# Shaping a nanobody against CutA

A surface that mixes acidic side chains, greasy patches and exposed loop backbone poses an awkward chemical problem. A binder has to cover the hydrophobic parts while compensating every polar group it pulls away from water. That was the problem at this site on the divalent-cation tolerance protein CutA.

Target sequence: MTVQDLVVVYATFPDKDLAREVGRAAVEARLAACVNILPMAFSIYAWEGEVHDADETVAIFKTRTVQVDALMAEIIRLHPYDVPGMVALPVVAAPENYADWIRFETGAPFPPPPPVEEPPED

Starting nanobody: QVQLVESGGGLVQAGGSLRLSCAASGFTFDITWVRWYRQAPGKEREWVAAINLKSGSTYYADSVKGRFTISRDNAKNTVYLQMNSLKPEDTAVYYCNVLTGRGIPRGEQYWGQGTQVTVSA

All structures and binding effects here came from computation, and none was measured. Residues are numbered sequentially along each chain, without an antibody numbering scheme. Every mutation was made in the nanobody's binding loops, CDR1 to CDR3, and each mutant was built on the running best and compared with it.

Mutant 1. G103I replaced a CDR3 glycine whose contacts were unknown, since the starting design could not be placed reliably on CutA. Applied to this binder, it yielded a looser predicted binder. The mutant's placement was also uncertain, so no contacts explained the result, and the starting design stayed.

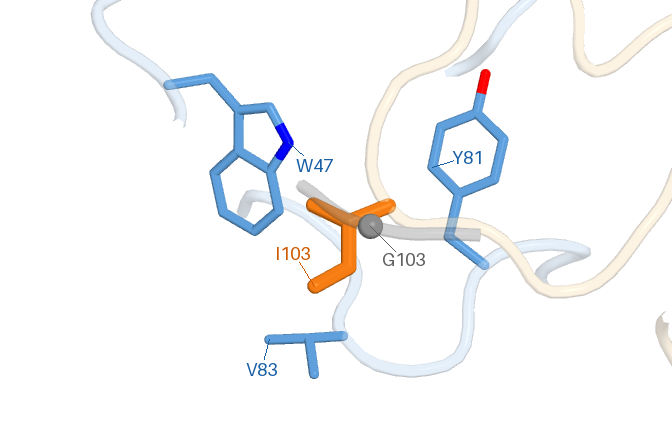
G103I, with the old residue in gray, the new side chain in orange, and target W47, Y81 and V83 in blue. Here and below, any dashes link polar atoms that lie close in one sampled model; the text counts only contacts that most of the models share.

Mutant 2. I104G removed the neighboring CDR3 side chain, which likewise had no assignable partners. The way I see it, this was a large gain for predicted binding. The complex now had a defined geometry, with a hydrogen bond between the backbones of G104 and target V83. Glycine probably let the loop bend and approach where isoleucine could not. This became the running best.

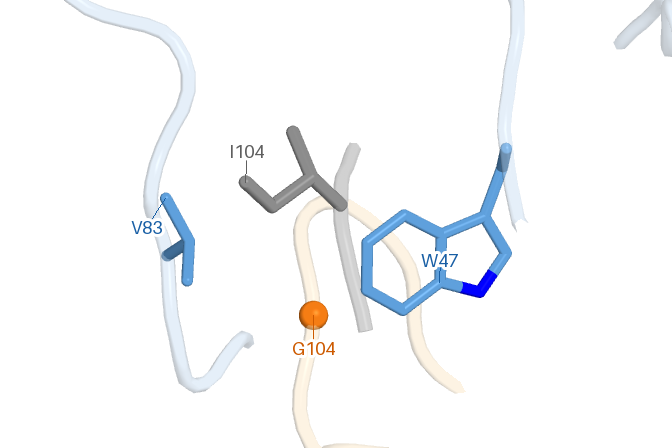
I104G beside target W47 and V83.

Mutant 3. D30R+W33M+Y59M changed CDR1 and CDR2. D30 had no lasting contact, W33 lay against target L18, L78 and P80 and hydrogen-bonded to the L78 backbone, and Y59 rested on target E21. After these mutations, the predicted affinity was higher. R30 formed a salt bridge with target D82, M33 kept target L18 and P80, and M59 grazed target L18 and E21. Binder N52 and K54 gained hydrogen bonds to target backbone, while binder G101 lost one. A slimmer residue 33 may have let CDR2 settle closer, but no mutation was tested alone. All three were carried forward.

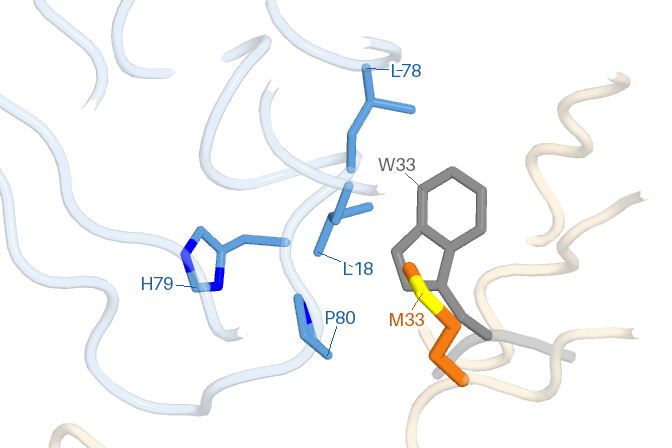
W33M among target L18, L78, H79 and P80.

Mutant 4. G104V put a branched side chain on the glycine bonded to target V83's backbone. It yielded a binder predicted to be looser. Valine leaned against V83, but the hydrogen bond disappeared. Like isoleucine, valine branches right next to the backbone, which probably restricted the shapes this loop could take. G104 stayed.

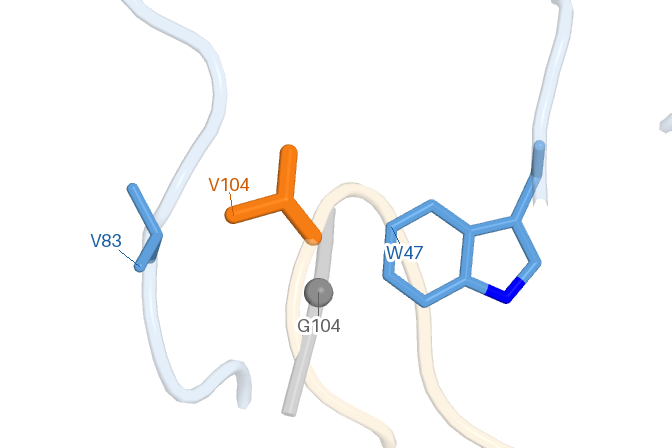
G104V near target W47 and V83.

Mutant 5. G104N+R106N+G107L reworked CDR3. G104 held target V83's backbone, and G107 brushed target Y81. R106 lay against target Y45, E56 and Y81, with a salt bridge to E56 and hydrogen bonds to Y81 and the target D55 backbone. I read the trio as a non-event for predicted binding. N104 touched target W47, N106 hydrogen-bonded to target Y45, and L107 covered target P14, P80 and Y81. New packing may have offset the lost polar contacts. The running best was unchanged.

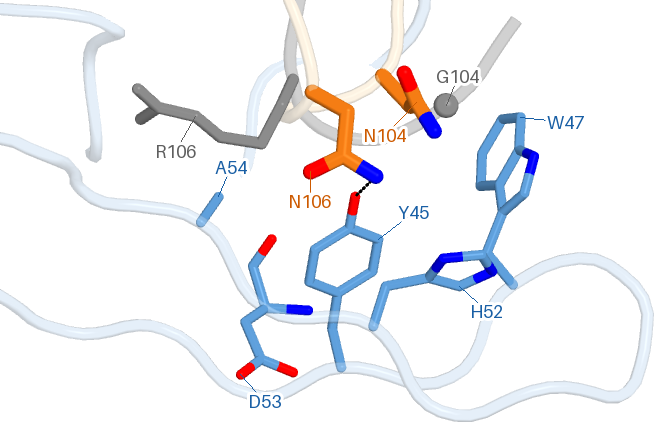
R106N and G104N, with the old binder overlaid on the new pose, near target Y45, W47, H52, D53 and A54.

Mutant 6. T32Q+G103M altered a CDR1 threonine that touched target P80 and hydrogen-bonded to its backbone, and a glycine whose backbone bonded to target D82. Afterward, the computed affinity was much lower. Q32 kept the packing without the hydrogen bond, and M103 traded D82 for target W47. Binder R102 also lost its links to target E48 and D82. Either larger side chain could have disturbed this polar network, and neither was kept.

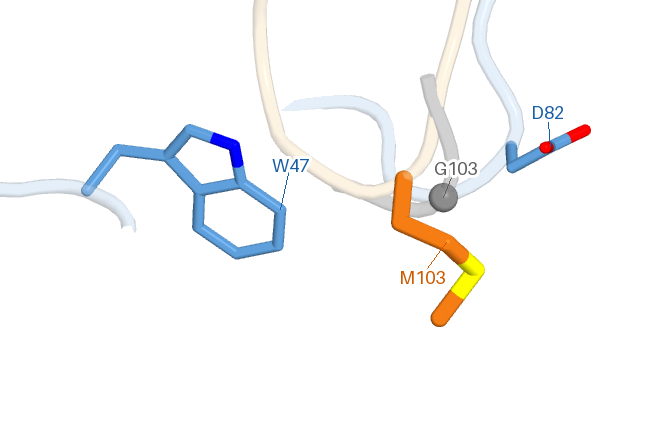
G103M beside target W47 and D82.

Mutant 7. T32S+T100V+G104I changed the same threonine on target P80, a CDR3 threonine skimming target P80 and Y81, and the glycine bonded to target V83. Together they yielded a much looser predicted binder and were dropped. S32 preserved its contacts, V100 had no persistent partner, and I104 pressed on V83 without the backbone bond. Binder R102 and G103 lost their hydrogen bonds to target D82. Given mutants 2 and 4, I104 was the likeliest cause.

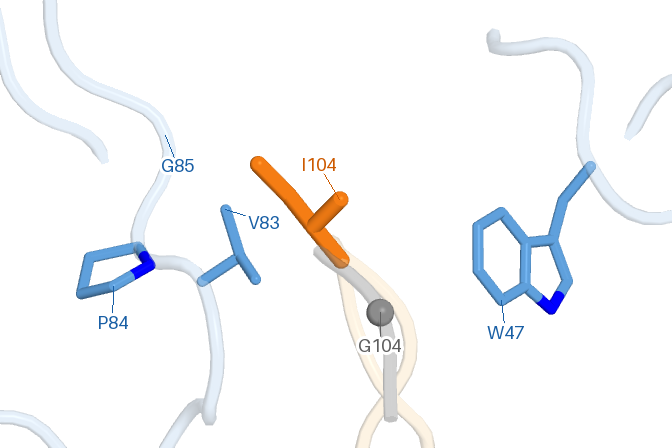
G104I with target W47, V83, P84 and G85.

Mutant 8. G101K added a positive charge at a CDR3 glycine in light contact with target P80 and D82. To my eye, it was a large loss for predicted binding. K101 did form a salt bridge with D82, but binder R102 lost its backbone bond to that residue and binder R106 its bond to target Y81. Making room for lysine apparently cost more than the charge pair returned, so glycine stayed.

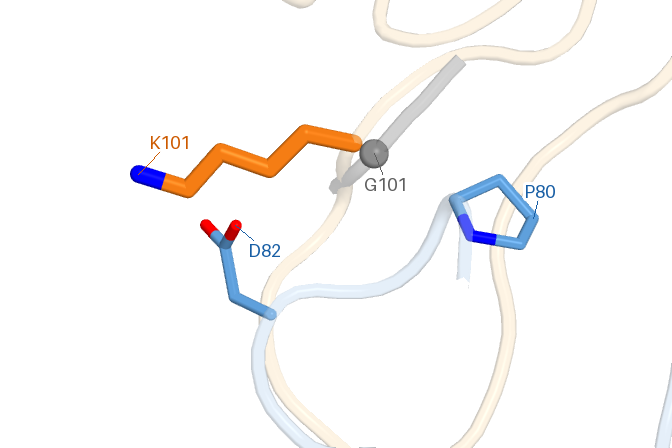
G101K near target P80 and D82.

Mutant 9. R35K+G101S+G107N replaced the CDR1 arginine salt-bridged to target D15, along with G101, which grazed target P80 and D82, and G107, which grazed target Y81. After these changes, the modelled affinity was far lower. K35 kept the salt bridge, S101 hydrogen-bonded to D82, and N107 bonded to the P80 backbone while touching Y81. However, binder Y37 lost its packing against target D17, and binder R102 again lost its backbone bond to D82. That echo of mutant 8 suggested trouble at 101 without isolating it. The set was discarded.

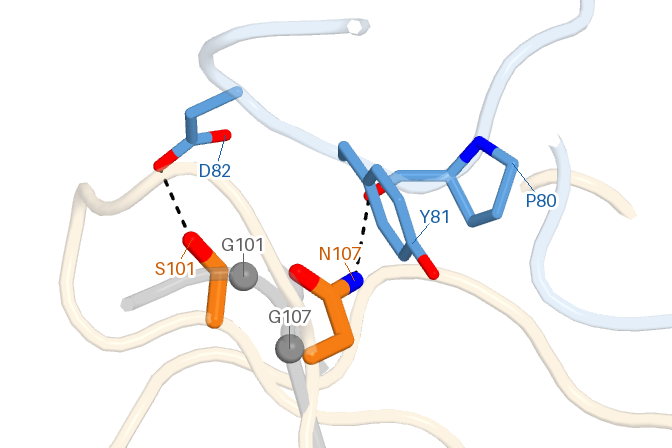
G107N and G101S beside target P80, Y81 and D82.

Mutant 10. R35H changed only the arginine paired with target D15. It yielded a far looser binder in the prediction, and the complex could no longer be modelled with confidence. Histidine is shorter and mostly uncharged at neutral pH, so it plausibly failed to replace an anchoring salt bridge. R35 stayed.

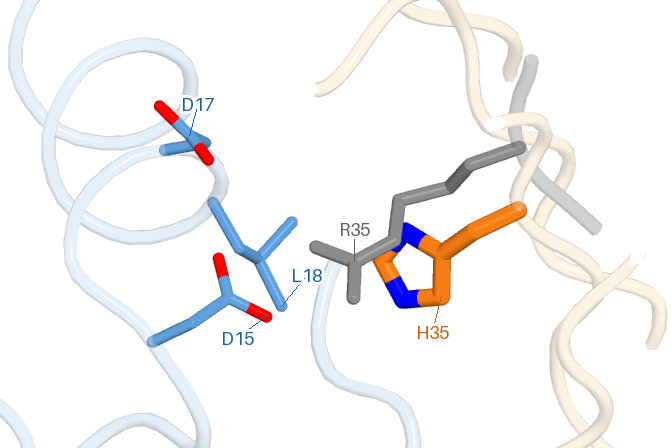
R35H with target D15, D17 and L18.

Mutant 11. N52Y+T100D replaced a CDR2 asparagine hydrogen-bonded to the backbone of target R77, L78 and H79, and the threonine skimming target P80 and Y81. As I see it, the pair was a heavy loss for computed binding. Y52 merely rested on L78, D100 found no stable partner, and binder K54 and S55 lost their bonds to target backbone. New contacts from binder L99 and Q109 did not compensate. The bulky ring may have displaced CDR2, though D100 could also have contributed. Both were dropped.

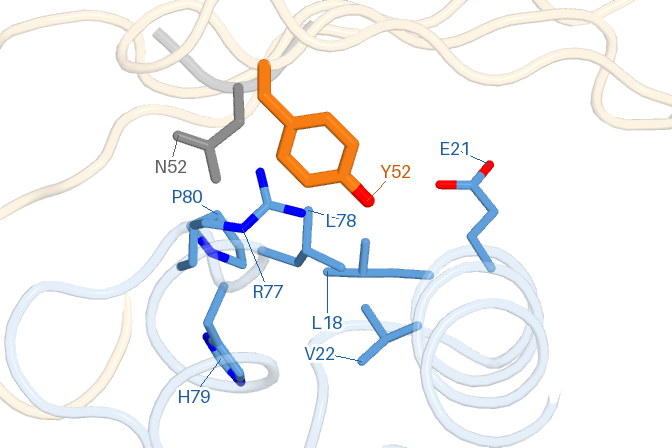
N52Y among target L18, E21, R77, L78, H79 and P80.

Mutant 12. R30L+L99I exchanged the arginine salt-bridged to target D82 and a CDR3 leucine lying on target P80. After this pair, the predicted affinity was higher. L30 made no lasting contact, while I99 reached both target P14 and P80, and binder M59 settled on target L78. Binder G101 gained a backbone-to-backbone bond with D82, and binder R102 swapped its backbone bond to D82 and its salt bridge to target E48 for a salt bridge to D82. Better packing, the release of D82 to CDR3, or both may have helped. This became the running best.

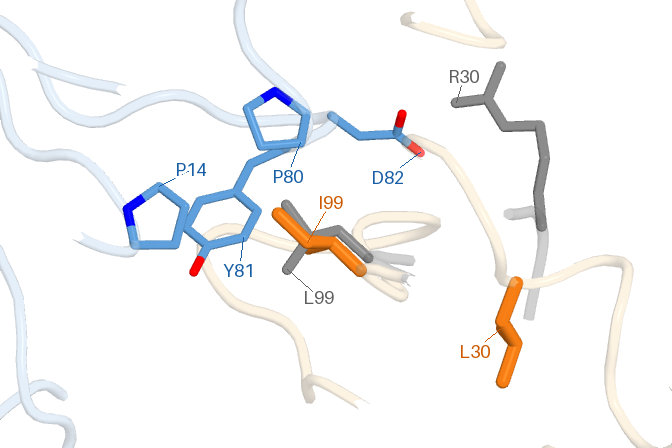
L99I and R30L with target P14, P80, Y81 and D82.

Mutant 13. G101F placed an aromatic ring on the glycine now bonded to target D82's backbone. Applied to the running best, it yielded a looser predicted binder. F101 lay against target Y81 and D82 but lost that bond. Binder R102 and G103 also lost their polar links to D82, and G104 its bond to target V83. The ring probably pushed the loop out of register, and it was not kept.

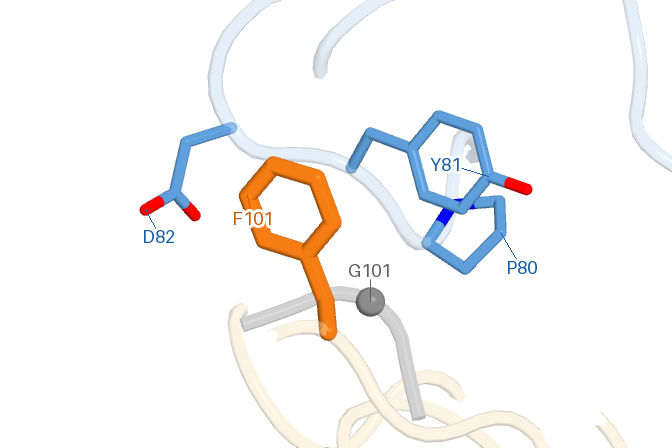
G101F beside target P80, Y81 and D82.

Mutant 14. Q109K replaced a CDR3 glutamine hydrogen-bonded to target D15. I would call it a non-event for modelled binding. K109 formed a salt bridge with D15 and a hydrogen bond to target P14's backbone. With binder R35 already pairing with D15, another charge may only have repaid the cost of shedding its water. Q109 stayed.

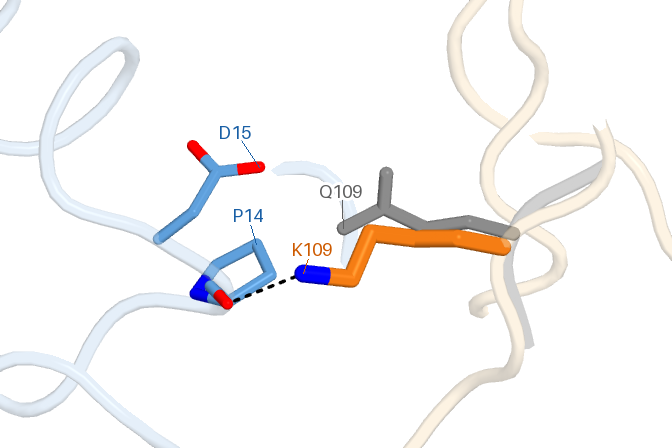
Q109K near target P14 and D15.

Mutant 15. M33F+S55Q enlarged the methionine on target L18 and P80, and a CDR2 serine that touched target R77 and hydrogen-bonded to its backbone. Afterward, the expected affinity was much lower. F33 added contact with target L78, but Q55 lost the backbone bond. Binder N52 lost its bonds to target L78 and H79, and binder S57 its bond to R77. Extra bulk at either position may have pried CDR2 away, and neither change was kept.

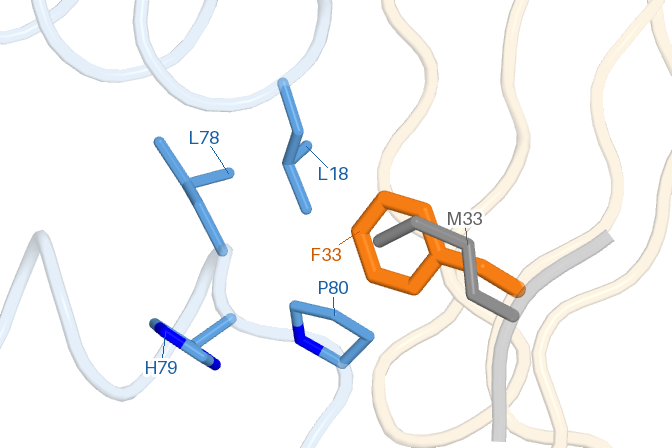
M33F among target L18, L78, H79 and P80.

The best design overall was mutant 12, carrying D30L+W33M+Y59M+L99I+I104G relative to the start. It had a confidently modelled interface and was predicted to bind far better than the starting nanobody.

Final sequence: QVQLVESGGGLVQAGGSLRLSCAASGFTFLITMVRWYRQAPGKEREWVAAINLKSGSTMYADSVKGRFTISRDNAKNTVYLQMNSLKPEDTAVYYCNVITGRGGPRGEQYWGQGTQVTVSA

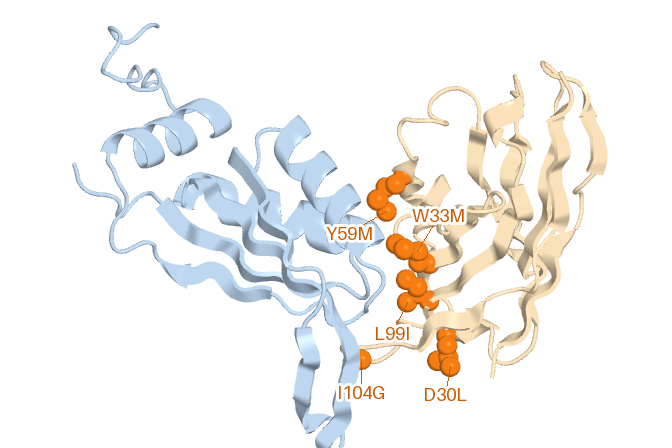
The final complex, with the target in pale blue, the binder in pale orange, and side chains that differ from the start as orange spheres.

Above all, the predictions favored a CDR3 that laid its backbone along target D82 and V83, using glycines at binder positions 101, 103 and 104. They also favored small polar residues in CDR2, where binder N52 and S55, joined by K54, hydrogen-bonded to the target backbone between R77 and Y81. Binder T32 did the same at target P80.

Arginines at binder positions 35, 102 and 106 met target D15, D82 and E56, respectively. R35 looked especially important, whereas R106 was replaceable in one combination. Medium-sized hydrophobic residues, binder M33, M59 and I99, covered target P14, L18, L78 and P80. Binder P105 sat against target Y45, W47 and V83, and the nanobody's own framework Y37 and W47 met target D17.

The predictions argued against side chains at binder position 101, bulk at 103, valine or isoleucine at 104, and histidine at 35. Less certainly, they disfavored larger residues at 32, 33, 52 and 55. On this target, extra packing or a new salt bridge seldom made up for disturbed backbone hydrogen bonds.